Sequence edits to a minibinder for a SnoaL-like protein

The target is a SnoaL-like domain-containing protein from Chaetothyriales.

Target sequence: MSPLRDQILKTAQGYLDGLNDPGPDAAGVIALRTPDCTQRILPQNLQQPVHTNESYQAFMGAGSKLMVKPPKFAFDSEPLVDEHARKVVLHMLGKGESPSGPYNNEYFIILSTTDDGTKIKEVVEFLDSRAFTALIETFTKLTQESAAQS

Starting binder, 91 residues: SRAELNLALGQLMFALADAQQKTQRAEVADSGKAGELSGSLRELTDAYNNFVRIYDEFKASPEKNPRPVREAYRRAMRALKVIERKFRELQ

Modelled complex:
């Protein structure tokens, strides 16, 4: 059992913990990230831009304000660590309640860490695009309703 | 406030993502409206990119004048209203 492997696993747990306790401005979702960390959201046909920490925090924070119950995330299997590559693969489930009904999503996520394993420098996220698209449509309708009342 | 503008950014990201998906589906269905959707999606995209640029300038400015950012947001919301009307017309 390698200290680096243990650190990478600790960092992966910290990532999950930040998603589950994001705080008022969703700062938790970018916890443990290097300043230049990138987040990709796949599949590619979602046309999501490569996110910075700031844009990802804004995206997740806006979504959090619209959810009836914020999603809770859990690993569905033991994380798969490649310590030589400084990568860990996560199989995650997310469950919450949106204004249009239950929200359930499933993820495969690759975290790339710094050499010492303590920080995250890249997140590649593959998710259920059907669930994502339905949620985004719900959020967009609510955004339009709020703008019309303003 | 910075929190209000971050919320606006996130909301516009939702709106652009939604419009992109709906346009993509309409184009696959071989809509005779492809040209109309393309132009409206371009304007929404341009308005979003303009909002991002102006918000970045606001964050860098010592004056922190929110009026240009609010106007950029309103332009983006107008563009959203236009393309959403076109989506309804296709249904």
């Amino acid at each position: 059992m390698s200290p680096l492997r243990d650190q990478i696993l600790k960092t992966a747990q910290g990532y999950l913990d930040g998603l589950n306790d994001p705080g008022p401005d969703a700062a938790g979702v970018i916890a443990l990230r290097t300043p230049d960390c990138t987040q990709r959201i796949l599949p590619q046909n979602l046309q999501q831009p490569v996110h910075t920490n700031e844009s990802y925090q804004a995206f997740m924070g806006a979504g959090s304000k619209l959810m009836v119950k914020p999603p809770k995330f859990a690993f569905d299997s033991e994380p798969l660590v490649d310590e030589h590559a400084r990568k860990v693969v996560l199989h995650m489930l997310g469950k919450g309640e949106s204004p249009s009904g239950p929200y359930n999503n499933e993820y495969f996520i690759i975290l790339s860490t710094t050499d010492d394993g303590t920080k995250i420098k890249e997140v590649v996220e593959f998710l259920d695009s059907r669930a994502f698209t339905a949620l985004i449509e719900t959020f967009t309708k609510l955004t339009q309703e709020s703008a019309a009342q303003s | 406030s910075r929190a209000e503008l971050n919320l606006a950014l996130g909301q516009l990201m939702f709106a652009l993502a939604d419009a992109q998906q709906k346009t993509q589906r309409a184009e696959v269905a071989d809509s005779g409206k492809a040209g109309e959707l393309s132009g409206s999606l371009r304007e929404l995209t341009d308005a979003y990119n303009n909002f991002v640029r102006i918000y970045d300038e606001f964050k860098a400015s010592p004056e922190k004048n929110p009026r240009p950012v609010r106007e950029a947001y309103r332009r983006a919301m107008r563009a959203l209203k236009v393309i959403e009307r076109k989506f309804r017309e296709l249904q």

All structures and effects of sequence changes described here are computed predictions, not measurements.

1. Q: In the binder's first helix, Arg2 forms a salt bridge with target Glu54, and Leu9 rests against target Ala58. Is predicted binding gained or reduced with R2Y/L9D?

A: Reduced, so the starting design remains the reference, the best design so far. The binder shifts pose, Tyr2 has no steady contact, and Asp9 pairs with target Lys65. Putting a charge where a nonpolar contact was may be costly, but the two edits cannot be judged separately.

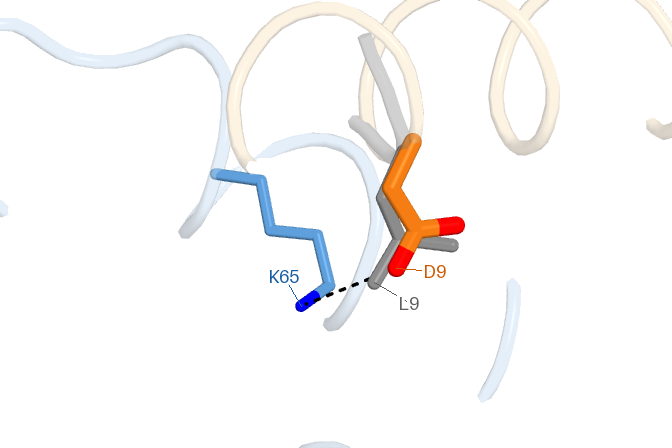
L9D near target Lys65, with the old binder laid onto the new pose and, as in all close-ups, the old side chain gray, the new one orange and target residues blue. The close-ups each come from a single predicted structure, whose polar contacts are dashed; some don't hold up in repeat predictions, and the text doesn't count them.

2. Q: Binder Gln21, in helix 1, hydrogen bonds to the backbone of target Asn45 and lies against target Leu46 and Thr133. Should the Q21L variant bind worse than the reference?

A: Yes, far worse in the prediction, which no longer places the binder reliably. Leucine's side chain cannot hydrogen bond, so the glutamine amide probably helps anchor the helix.

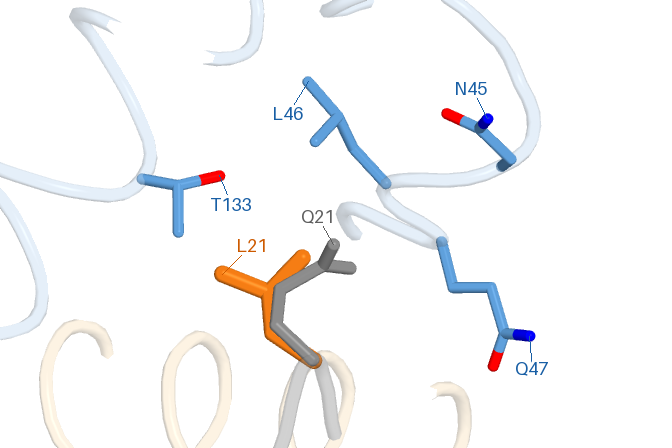
Q21L with target Asn45, Leu46, Gln47 and Thr133.

3. Q: Binder Ala17, in helix 1, only grazes target Gln48 and Ile136. Is A17L likely to gain or lose affinity?

A: It is predicted to lose a great deal. Leu17 reaches target Leu46, Phe132 and Ile136, so the contacts alone do not explain the loss. The site may be too tight to take leucine without disturbing the helix's fit.

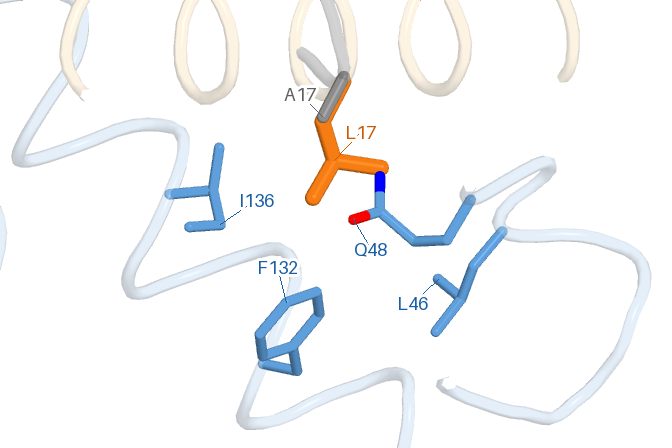
A17L with target Leu46, Gln48, Phe132 and Ile136.

4. Q: In binder helix 1, Asp18 touches target Thr140 and the like-charged Glu137, while Gln20 lies against target Gln47. Does D18I/Q20L make the binder stick better?

A: No, predicted binding is far worse, and the pose becomes uncertain. Both edits put hydrocarbon against polar target residues, a plausible mismatch, though either could be responsible.

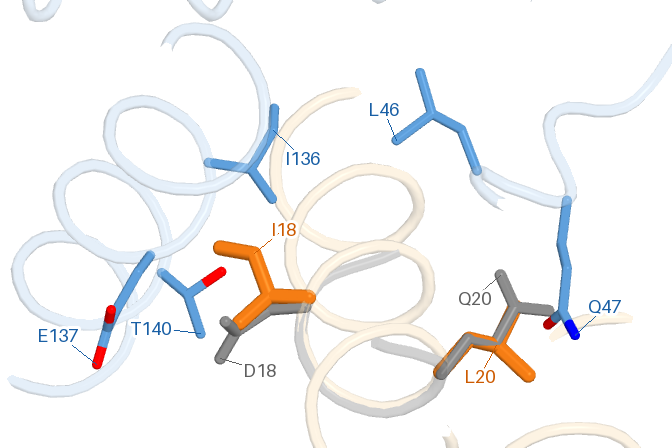
D18I/Q20L laid onto the earlier design's pose, with target Leu46, Gln47, Ile136, Glu137 and Thr140.

5. Q: Binder Arg2 pairs with target Glu54, and binder Glu84, in helix 3, touches target Gln144. Would you expect R2H/E84M to help the binder engage the target?

A: Yes, it is predicted to help, and this variant becomes the reference. His2 makes no steady contact, so the salt bridge appears dispensable, and Met84 still meets target Gln144. Binder Phe14 adds target Leu66, and binder Asp18 no longer holds its charge close to target Glu137. A slight resettling may explain the gain, but this trial credits neither edit alone.

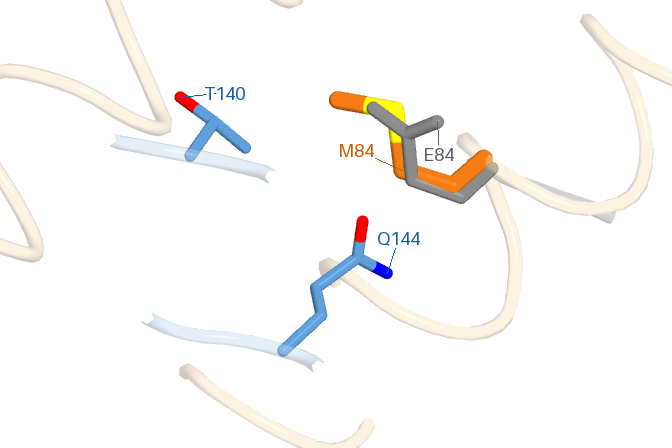
E84M with target Thr140 and Gln144.

6. Q: Binder Ala17 sits at the fringe of target Gln48 and Ile136. Is predicted binding gained or reduced with A17S?

A: Gained, and the edit joins the reference. Ser17 hydrogen bonds to target Gln48, while binder Met13 picks up target His51 and binder Phe14 lets go of Leu66. Serine probably suits the site because it supplies a polar partner without leucine's bulk.

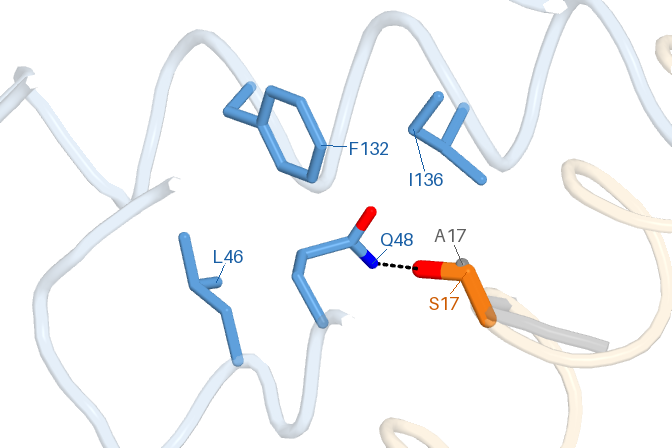
A17S with target Leu46, Gln48, Phe132 and Ile136.

7. Q: Binder Asp18 touches target Glu137 and Thr140. Binder Gln21 now hydrogen bonds to the backbone of target Asn45 and Leu46, and touches Thr133. Should D18S/Q21R bind worse than the reference?

A: Yes, far worse by prediction. Ser18 keeps only target Thr140, and Arg21 only Thr133. Binder Gln20 and Gln24 also lose their hold on target Gln47 and Asn45. The missing backbone bonds fit the Q21L result, although D18S may contribute.

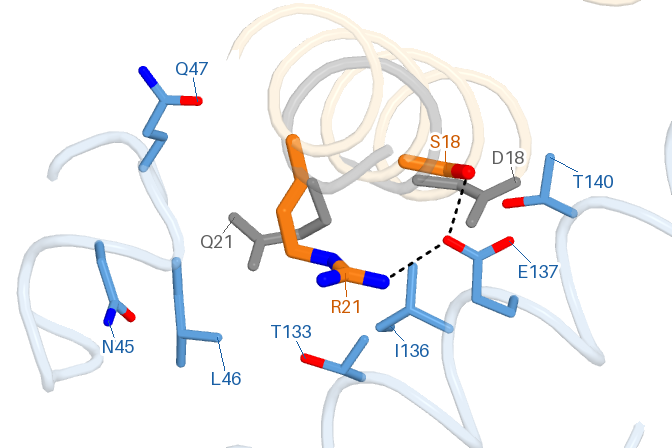
D18S/Q21R with target Asn45, Leu46, Gln47, Thr133, Ile136, Glu137 and Thr140.

8. Q: Binder Gln24, further along helix 1, hydrogen bonds to the backbone of target Asn45. Assess whether Q24W is likely to gain or lose affinity.

A: It is likely to lose affinity, according to the prediction. Trp24 only brushes target Asn45 and Gln47. The large ring apparently finds no packing to repay the lost hydrogen bond.

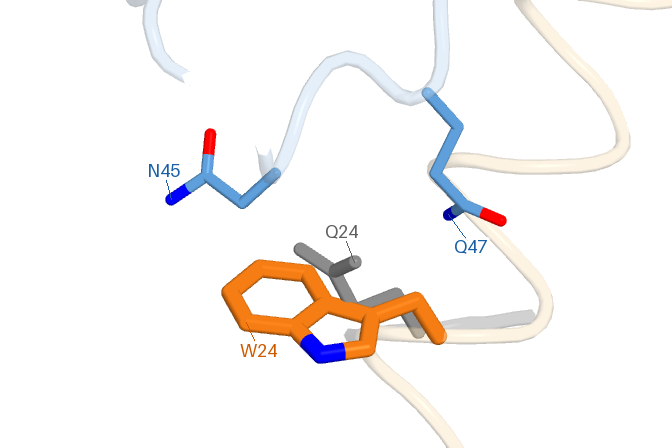
Q24W with target Asn45 and Gln47.

9. Q: Binder Met13, in helix 1, lies against target His51, Ser55 and Phe59. Does M13S make the binder stick better?

A: No, it makes predicted binding far worse. Ser13 scarcely reaches target Phe59, and contacts shift along the helix, with binder Gln21 losing its bond to target Asn45. Serine is probably too short to fill this space.

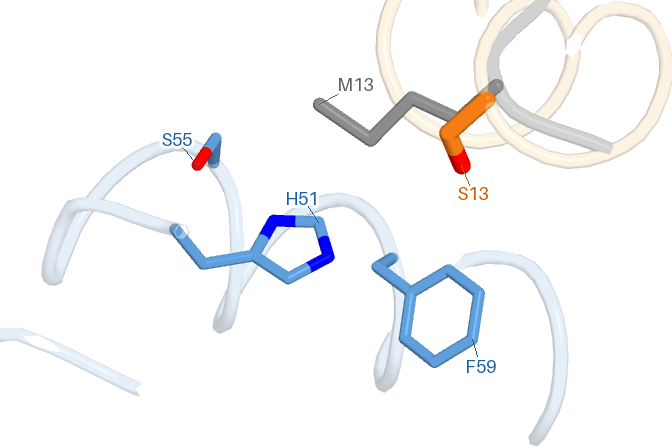
M13S with target His51, Ser55 and Phe59.

10. Q: Binder Leu9 rests against target Ala58. Would you expect L9W to help the binder engage the target?

A: Yes, the model says it should help, and L9W is carried into the reference. Trp9 spreads over target Glu54, Ser55 and Ala58. Binder Asn6 and Met13 also reach Ala58, though Met13 leaves His51, and binder Phe14 regains Leu66. The broad ring probably covers more of this target helix than leucine can.

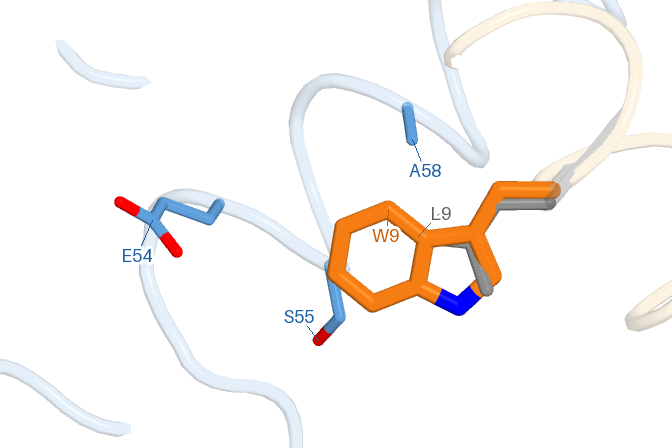
L9W with target Glu54, Ser55 and Ala58.

11. Q: Binder Met84 touches target Gln144. Is predicted binding gained or reduced with M84E, which restores the starting residue?

A: Neither; it is about unchanged, and the reference keeps Met84. Glu84 touches the same glutamine, so either long side chain seems to serve. This hints that R2H mattered more in trial 5, although the binder has changed since then.

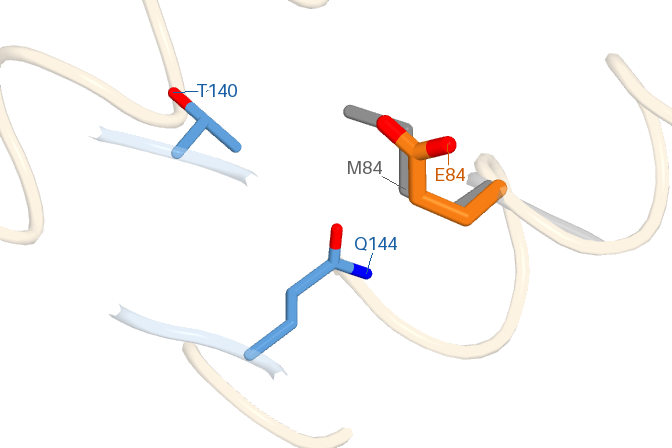
M84E with target Thr140 and Gln144.

12. Q: In binder helix 1, Gly10 lightly contacts target Ala58, Phe59 and Ala62, and Gln11 lies against target Thr143. Should G10A/Q11D bind worse than the reference?

A: Yes, it is predicted to bind worse. Both new residues keep the same partners, but binder Trp9 and Met13 lose target Ala58, and binder Leu7 loses target Lys65. The added methyl may push the helices apart, though the new charge could also be responsible.

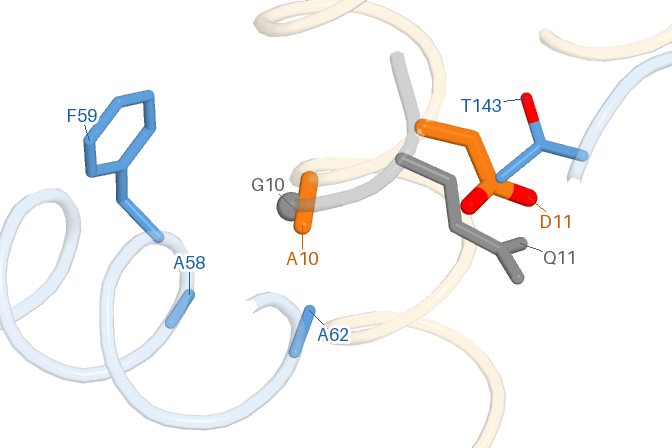
G10A/Q11D with target Ala58, Phe59, Ala62 and Thr143.

13. Q: Binder Asn6, early in helix 1, touches target Ala58. Is N6D likely to gain or lose affinity?

A: Likely neither; predicted affinity holds, and the reference is unchanged. Asp6 keeps the contact, presumably because its shape matches asparagine's and the charge matters little here.

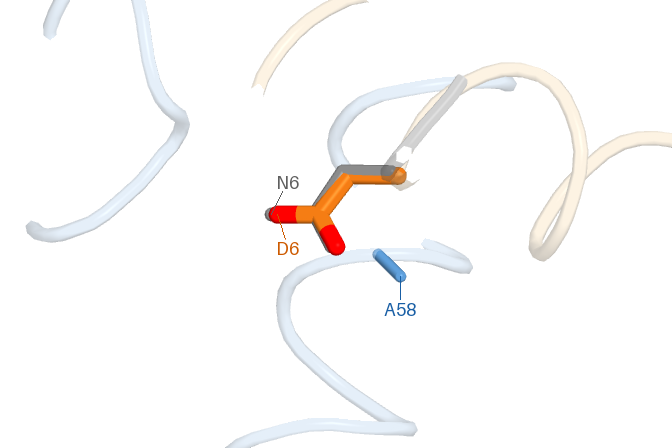
N6D with target Ala58.

14. Q: In binder helix 1, Phe14 nestles among target Phe59, Ala62, Gly63, Leu66, Ile136 and Phe139, with a backbone hydrogen bond to Thr140. Binder Arg25 grazes target Thr133. Does F14W/R25A make the binder stick better?

A: No, predicted binding stays roughly where it was, and neither edit is kept. Trp14 hydrogen bonds to the backbone of target Phe59 and reaches Phe132 and Leu135, but gives up Ala62, Leu66 and Thr140. Ala25 has no steady contact. The pocket seems to accept either aromatic ring, though the edits could offset each other.

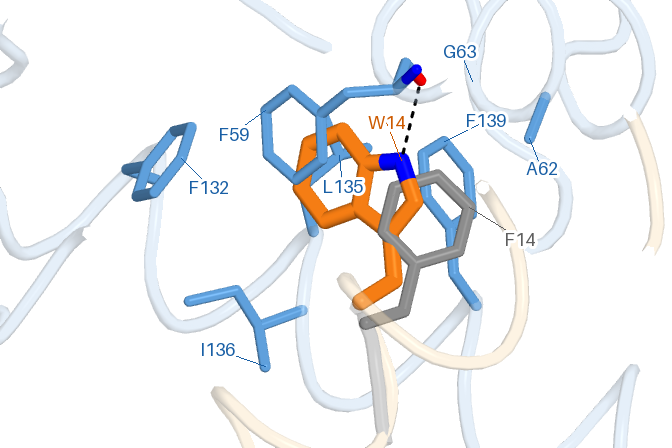
F14W with target Phe59, Ala62, Gly63, Phe132, Leu135, Ile136 and Phe139.

15. Q: Binder Met77, in helix 3, lies against target Thr143. Would you expect M77P to help the binder engage the target?

A: No, it is predicted to hinder engagement. Pro77 only skims target Gln144, and binder Asp18 and Lys22 lose their packing against target Glu137. Proline lacks methionine's reach and a backbone NH, so it may also distort the helix.

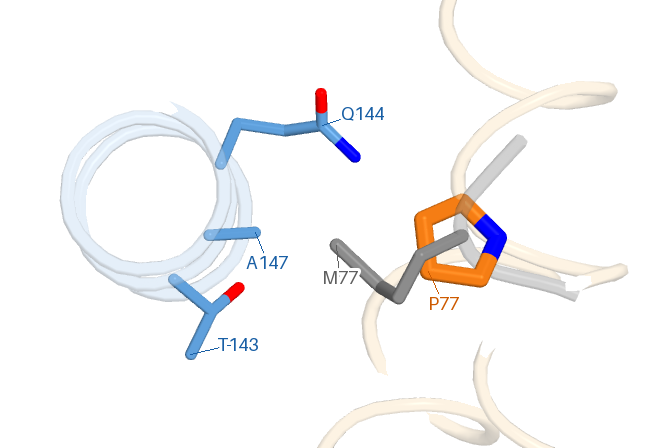
M77P with target Thr143, Gln144 and Ala147.

16. Q: Binder Met13 now touches target Ser55, Ala58 and Phe59. Is predicted binding gained or reduced with M13Q?

A: Neither; it is about the same, and Met13 stays. Gln13 still meets target Ser55 and Phe59, and hydrogen bonds to the Ser55 backbone. Taken with the serine result, this suggests that length matters more here than hydrophobicity.

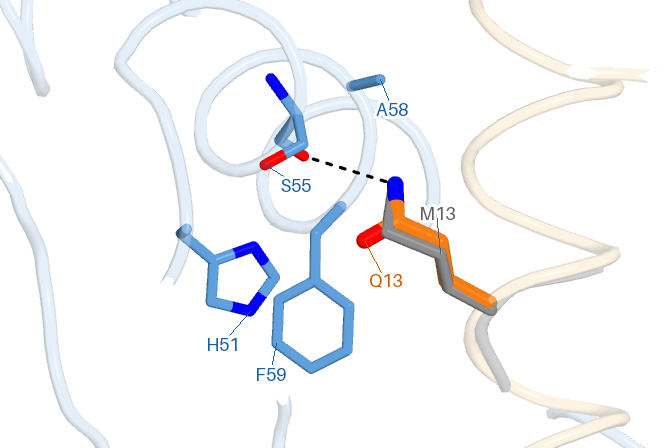
M13Q with target His51, Ser55, Ala58 and Phe59.

17. Q: Binder Asp18 lies against target Glu137 and Thr140. Should D18K bind worse than the reference?

A: Yes, worse in the prediction. Lys18 touches the same residues but forms no salt bridge, while binder Lys22 loses its own with target Glu137. The two lysines, a helical turn apart, may repel each other.

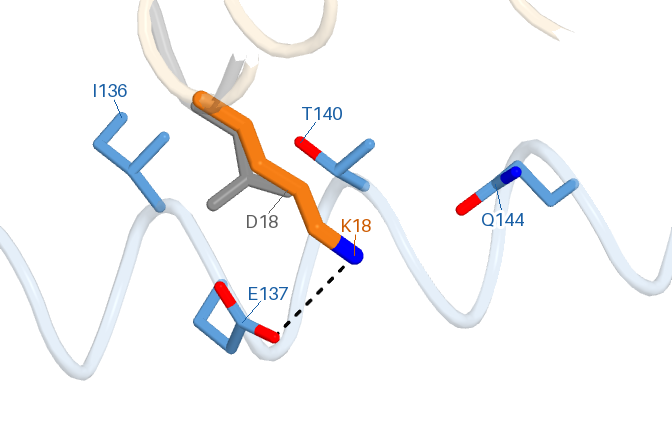
D18K with target Ile136, Glu137, Thr140 and Gln144.

The best design overall is the one from trial 10. It carries R2H/L9W/A17S/E84M and is predicted to bind far better than the start, with a confidently modelled interface.

Final binder: SHAELNLAWGQLMFALSDAQQKTQRAEVADSGKAGELSGSLRELTDAYNNFVRIYDEFKASPEKNPRPVREAYRRAMRALKVIMRKFRELQ

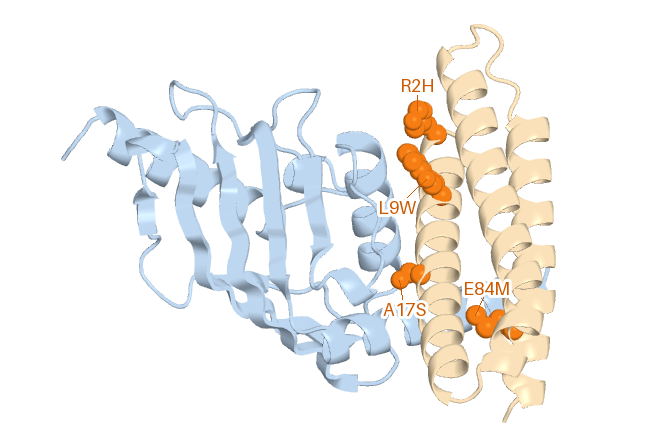
The final complex, with the target pale blue, the binder pale orange and side chains that differ from the start as orange spheres.

The predictions favor an interface carried mainly by binder helix 1. At its nonpolar end, they favor tryptophan at position 9 over target Glu54, Ser55 and Ala58, a long methionine or glutamine at 13 against target Phe59, and an aromatic ring at 14 between target Phe59, Ile136 and Phe139. Further along, they favor polar partners for the target's Asn45 to Gln48 segment: a small serine at 17, and glutamines at 21 and 24 that bond to its backbone. Binder Asp18 with Lys22 suits the area around target Glu137, and Met77 in helix 3 supplies contact with target Thr143. Binder positions 6 and 84 tolerate the acidic residues tried.

The predictions disfavor bulk at binder position 17, a short side chain at 13, leucine at 21, tryptophan at 24, lysine at 18 and proline at 77. They also lean toward keeping binder Gly10, Gln11 and Gln20, though those were changed only in paired edits.